# A nanobody against a Methanobrevibacter Ig-like domain-containing protein

Target sequence, from the Ig-like domain-containing protein: KLNINLEPGEYILTATDPLTGLQMSYNITVLPVLFADNLEMKYKDGSTFNTLVLNGEGKPLANAKVTFNVNGVFYTKYSNSSGIAKLNINLMAGEYIITSEYDGMRISNTITIKD

Starting nanobody (VHH, 126 residues): EVQLVESGGGLVQPGGSLRLSCAASGFTFSGPYRIHWVRRAPGKGEELVARIPTFAGNTYYADSVKGRFTISADISKNTAYLQMNSLRVEDTAVYYCARSRIGTGYYSGDDDYDHWGQGTLVTVSS

Structure prediction before any mutation:
């Protein structure tokens, strides 16, 4: 049994049959499921920060609960039928780190807001 | 087979507007990709004009075009657009759309373009 909290990457799983003692080794690839780009915007220009959520087969995942953390404040959004969770950005000019989280997986990006 | 096809270039007077289109095939915009508009003028290297994830949002613009150009992506049409307003003579260039893949290992900033369109000429002249 594999712990699904692993970071994306390549792993080797070795399984042992408790009755026979037979061991089998498997290569496991953990694929990324969250994707986003950094955002550069002007203050109050109506920009959104979009994060794409895919399932384990690389297809858009609808209704995924995505939690955004911006400047220590948490916002919950659900992905749409195209797998996109959106957060409207209304912060003052400056640079911020935004973290998108889904199902224990996390990515971080920058938001740059100019006057 | 991934293909990008630009259209919408032409001759326009200073102050005018054009809308470029980049129709994509061989991949879906509801995936981890970006579309870039890159321009090349005679005697100059390539300049990144604007960038957008194919799933929209999270835009970037070069300082030279901010406030005048708007990039967009339409998942349902598998097409990206560049709306160019208040055009200037110095915007004259061949405009290309190019694709890149969003981040190896979750970190963005990878500008390796893996597919290019044929380019569309924009001429801004009195």

All structures and binding effects described here were computed, and none was measured. Numbering is sequential along each chain and follows no antibody scheme.

## The site

The starting nanobody lay across target strands and the loop carrying target F35 and D37. Binder P32 (CDR1) and I102 (CDR3) rested against F35, while binder R34 (CDR1) formed a salt bridge with D37. In CDR2, P53 touched target D37, and F55, A56 and N58 hydrogen-bonded with target N50.

Below, residues belong to the binder unless marked as the target's. Each mutant was built on the template, meaning the best design up to that point, and compared with it.

## The three CDRs around target F35, D37 and N50

G31I with A56L amounted to a large downgrade in predicted binding. G31 had only grazed target L52, and A56 had used its backbone to bond with target N50. The mutant could not be placed reliably, so crowding by the larger side chains was only a possible explanation.

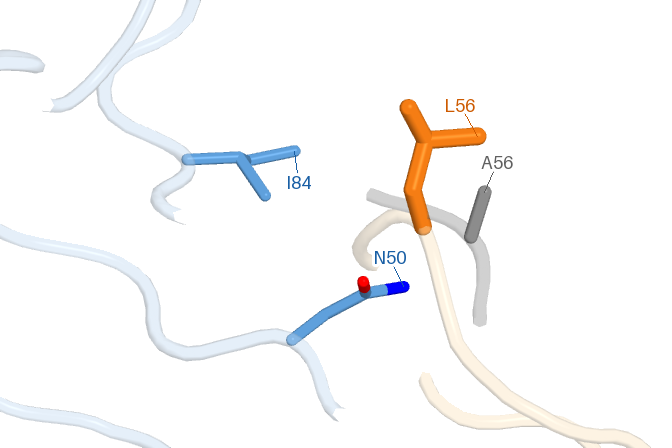
A56L beside target N50 and I84, with the old side chain gray, the new one orange and target residues blue. Dashes in these pictures mark polar contacts in a single prediction; the discussion ignores those that don't recur across predictions.

Computationally, the binder carrying P32L and A56S bound far less favorably than the template. P32 had lain against target F35, and no dependable pose emerged to show new contacts. Leucine keeps the hydrophobicity of proline but releases its backbone constraint, which may have mattered, as may the added hydroxyl at 56.

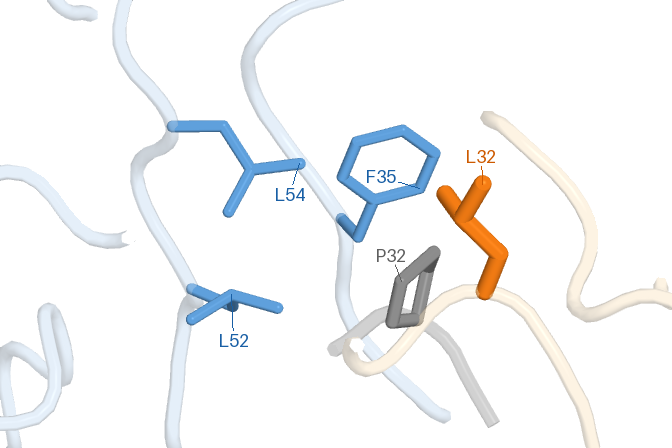
P32L near target F35, L52 and L54.

Relative to the template, T104S with D110S left the predicted association about the same. Neither CDR3 position had held a steady contact. S104 now touched target P32 and hydrogen-bonded to the backbone of target L34, while S110 stayed unengaged. The added contacts brought no clear benefit, and the pair was not kept.

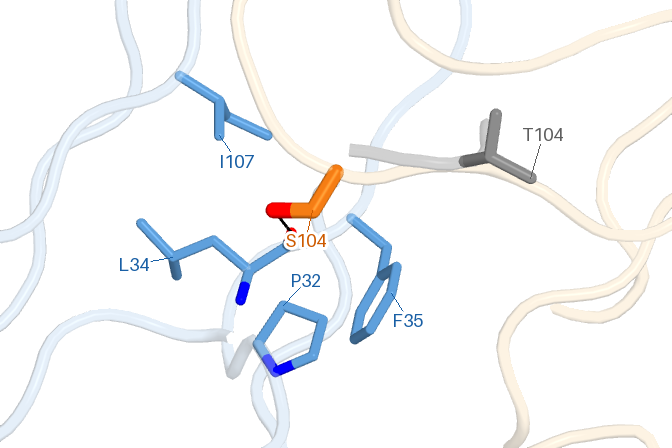
T104S near target P32, L34, F35 and I107, with the old binder laid onto the new pose.

The CDR2 pair P53Q and A56S was a steep downgrade in modelled binding. It replaced the proline against target D37 and added a polar group near target N50. With no trustworthy pose, the loss could not be traced to either substitution.

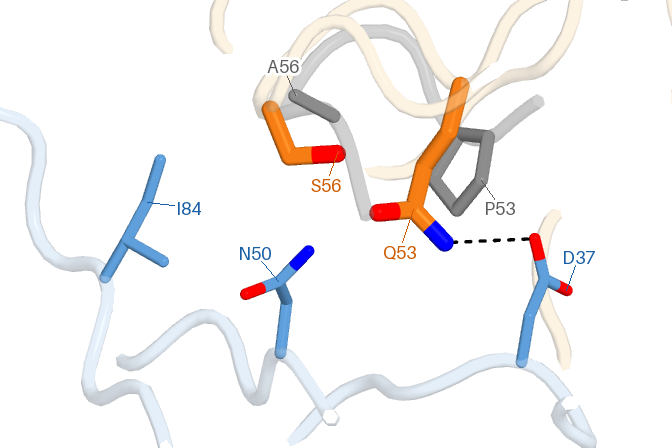
P53Q and A56S with target D37, N50 and I84.

The mutant carrying P32M and P53R was computed to bind much worse than the template. The prolines had met target F35 and D37, respectively. Arginine could in principle pair with that aspartate, but no reliable complex was found; removing both prolines may have loosened the loops.

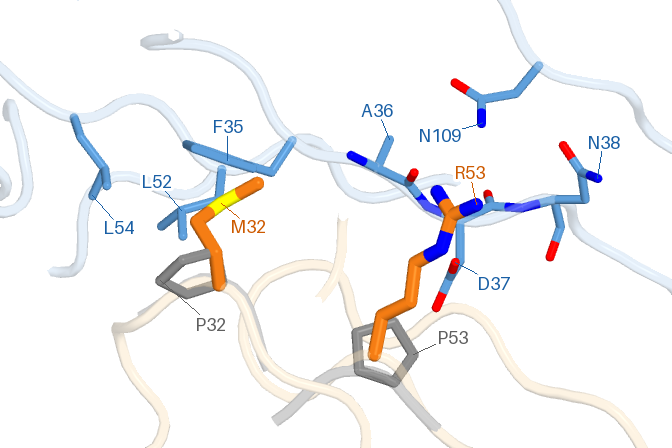
P32M and P53R laid onto the earlier design's pose, near target F35, D37, L52 and L54.

## CDR2 along target D37 to N50, and the neighboring loops

Relative to the template, N58Q with Y106N strengthened the predicted association. Q58 kept the hydrogen bonds to the backbone of target D37 and N50, and extended its packing to target N38 and L39. A backbone bond to target T48 disappeared, as did the contacts of T59, Y60 and K66 with target E40, including a salt bridge. Position 106 in CDR3 had no steady contact before or after, so the extra methylene of glutamine was the likelier cause, although it was not tested alone. Both substitutions entered the template.

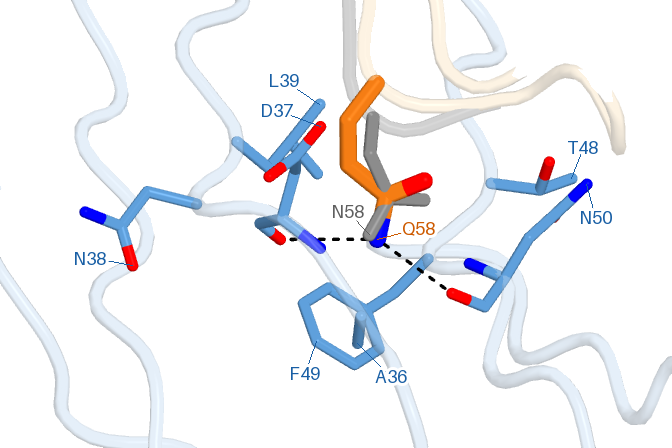
N58Q among target D37, N38, L39, F49 and N50.

S30V with P32I counted as a major predicted downgrade. S30 had only skimmed target L52, L54, P60 and S82, while P32 had rested on target F35. Two beta-branched residues may have distorted CDR1, but there was no credible pose in which to check.

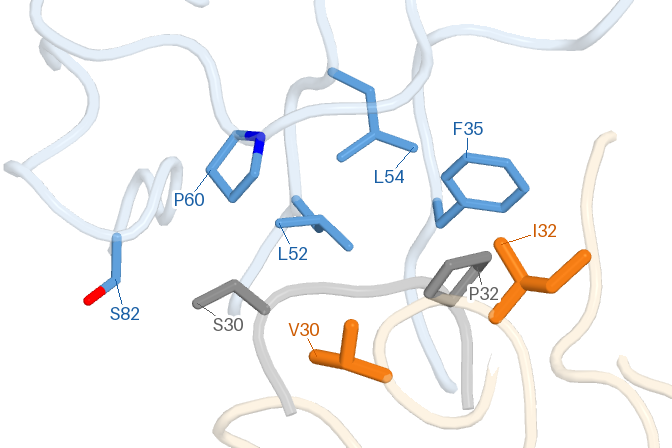
P32I and S30V near target F35, L52, L54, P60 and S82.

In the calculations, the binder with P53E and I102Y compared very poorly with the template. Its placement was uncertain. Glutamate might have been repelled by target D37, and tyrosine might have fitted badly where isoleucine had met target F35.

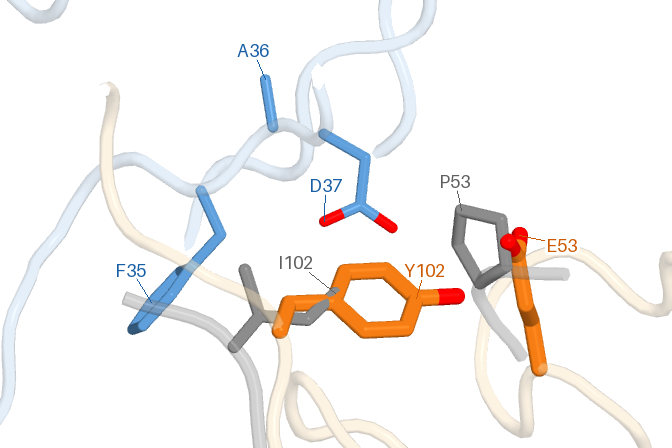
I102Y and P53E beside target F35, A36 and D37.

Against the template, A56S with Q58N greatly weakened the modelled association. S56 packed against target N50, but N58 lost the bonds to the backbone of target D37 and N50, engaging only target N38 and L39. Asparagine had made those bonds in the starting design, so its shorter reach could not be the whole explanation; serine may have altered how the loop sat.

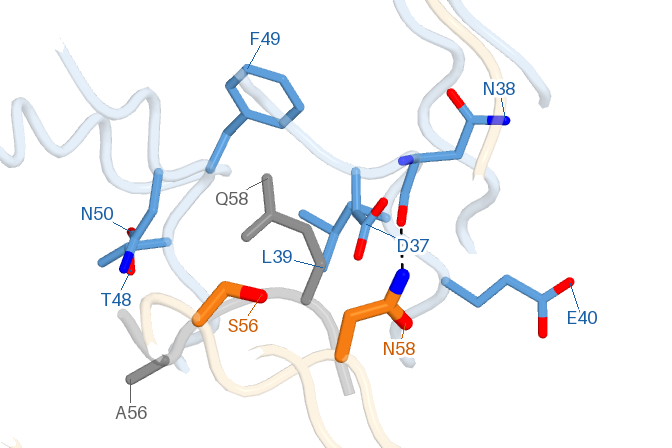
Q58N and A56S with target D37, N38, L39, F49 and N50.

G31Y with Q58T was a severe downgrade in computed binding. No reliable pose resulted. Threonine was probably too short to reproduce the hydrogen bonds of Q58, and tyrosine added a large ring where glycine had brushed target L52.

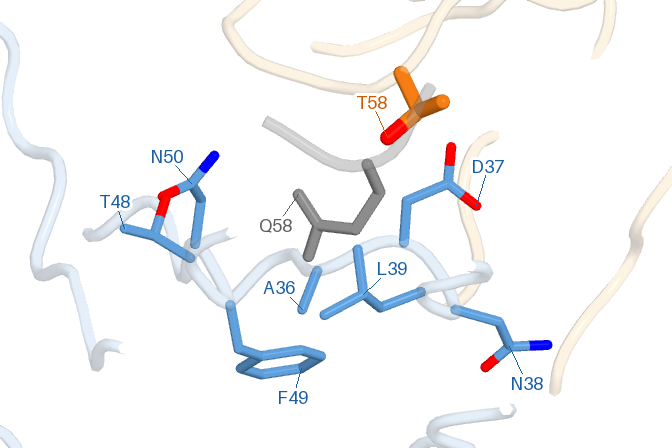
Q58T among target D37, N38, L39, F49 and N50.

Computationally, the binder carrying S30Y and P53Y bound far less well than the template. Aromatic rings replaced a serine at the rim and the compact proline against target D37. Either might have been too bulky, but the model gave no firm placement.

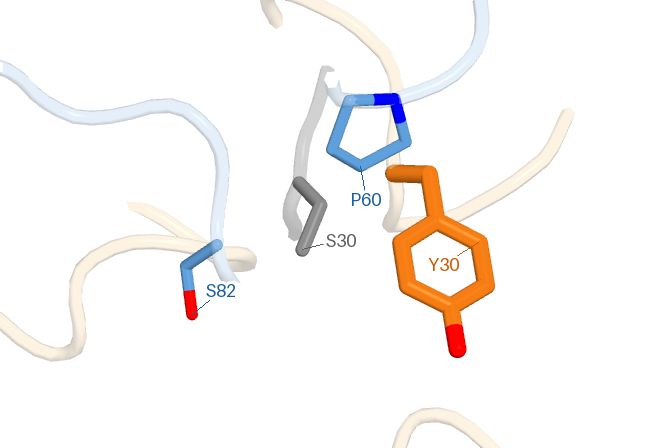
S30Y near target P60 and S82.

Relative to the template, P53Q with Q58N sharply weakened the predicted association. The pose shifted, and Q53 made only glancing contact with target D37 and N50. N58 hydrogen-bonded to target N50 and the backbone of target T48, but lacked the broad packing of Q58. F55 also lost its backbone bond to target N50, suggesting that CDR2 as a whole sat less well.

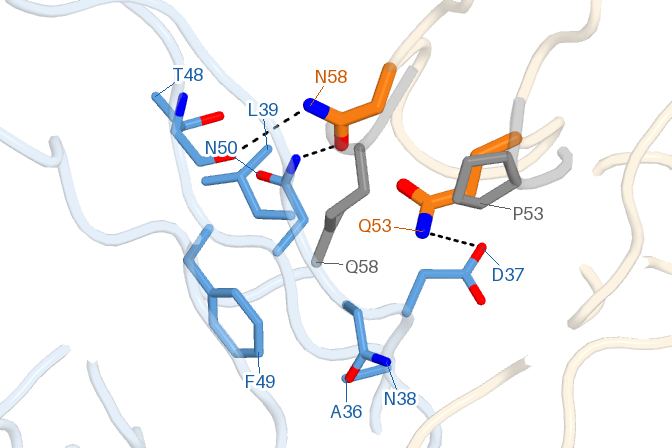
Q58N and P53Q near target D37, T48 and N50.

P53M with A56G was an upgrade to predicted binding. Where proline had packed against target D37 alone, methionine also reached target A36 and N50. G56 restored a backbone bond to target N50, which A56 had scarcely touched in the template, and P32 gained packing against target L52 and L54. A flexible, nonpolar side chain plausibly filled this space while glycine let the loop settle, though their contributions were not separated. Both were carried forward.

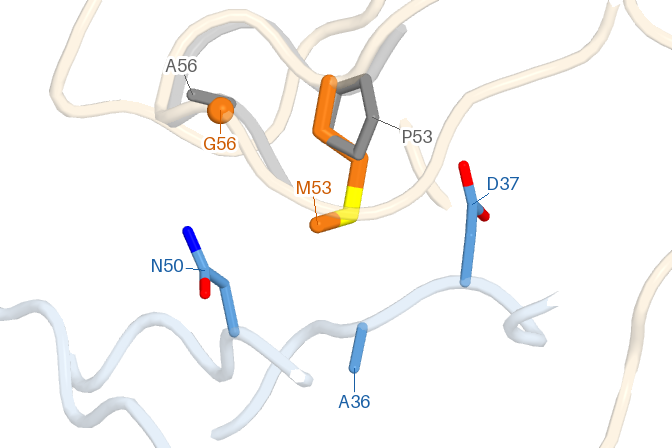
P53M and A56G beside target A36, D37 and N50.

## CDR1 at target D37 and L52, and other loop positions

The binder carrying R34N and I102F was predicted to bind much less favorably than the template. N34 lost the salt bridge and hardly reached target D37, although R51 now paired with that aspartate. F102 packed against target F35 and A36, but F55 lost its packing on target N50 and G56 its bond to the same residue. The new contacts apparently did not make up for those lost.

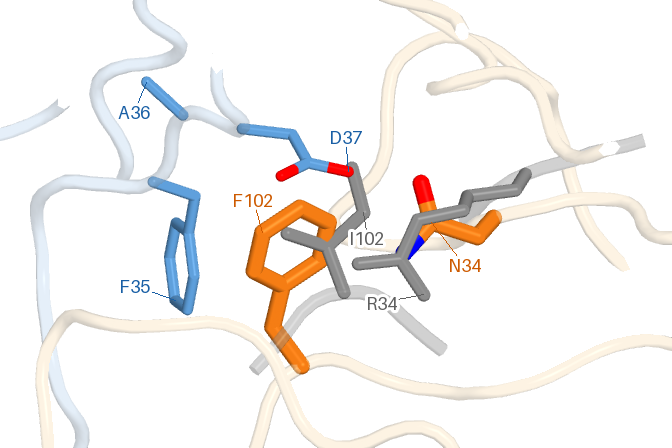
I102F and R34N with target F35, A36 and D37.

Compared with the template, G31Y with N106D greatly weakened the computed association. The mutant had no dependable pose. N106 had made no steady contact, and G31I and G31Y had already appeared in poor mutants, so bulk near target L52 was the stronger suspect, though the new charge could also have contributed.

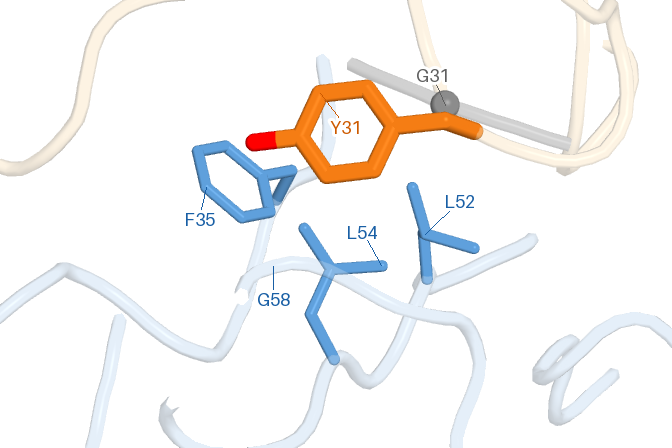
G31Y laid onto the earlier design's pose, near target F35, L52, L54 and G58.

G31A with T59D came out as an upgrade in modelled binding. A31 grazed target L52 much as glycine had. In CDR2, D59 lightly touched target E40, whereas T59 had no steady contact in the template. These faint contacts, one between like charges, did not explain the gain. Both substitutions were kept.

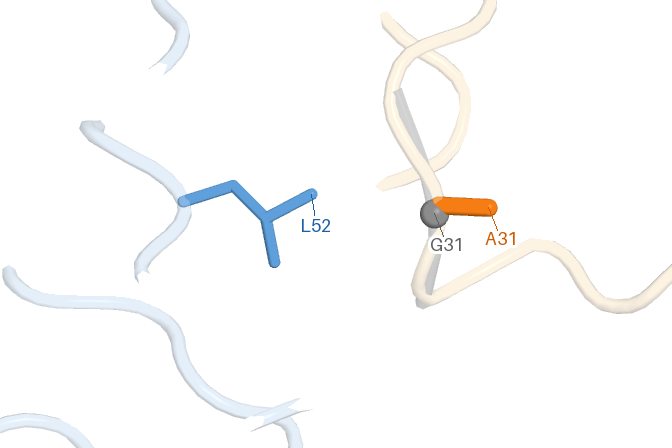
G31A beside target L52.

## The whole interface

The best design overall carried G31A, P53M, A56G, N58Q, T59D and Y106N. It was predicted to bind far better than the starting nanobody, with a confidently modelled interface.

Final sequence: EVQLVESGGGLVQPGGSLRLSCAASGFTFSAPYRIHWVRRAPGKGEELVARIMTFGGQDYYADSVKGRFTISADISKNTAYLQMNSLRVEDTAVYYCARSRIGTGNYSGDDDYDHWGQGTLVTVSS

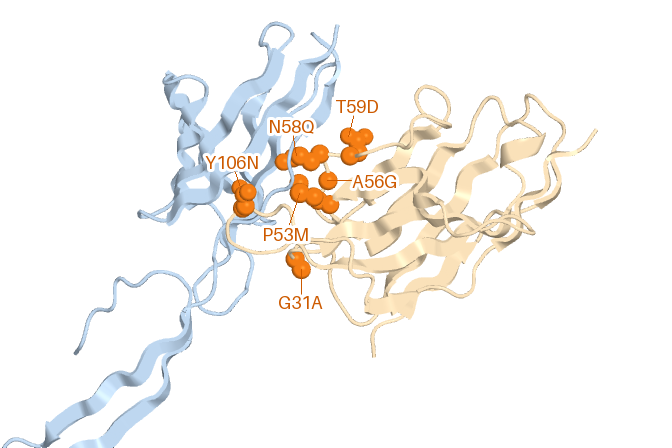
The whole final complex, with the target pale blue, the binder pale orange and side chains that differ from the start as orange spheres.

The predictions favored a binder whose CDR2 fitted closely against target A36 to L39, F49 and N50. That meant glutamine at 58 for backbone hydrogen bonds and broad packing, and flexible, nonpolar methionine at 53 together with glycine at 56. Around them, positively charged R34 paired with target D37, and aromatic F55, which was never varied, covered target N50, L52 and I84. Nonpolar P32 and I102 met target F35, with the proline also reaching target L52 and L54. Position 31 did best when small.

The predictions disfavored mutants with bulky residues at 30 or 31, leucine or serine at 56, charged, polar or aromatic residues at 53, or a shortened Q58, as well as those replacing P32, R34 or I102. Because substitutions always came in pairs, each of these single-position preferences remained an inference.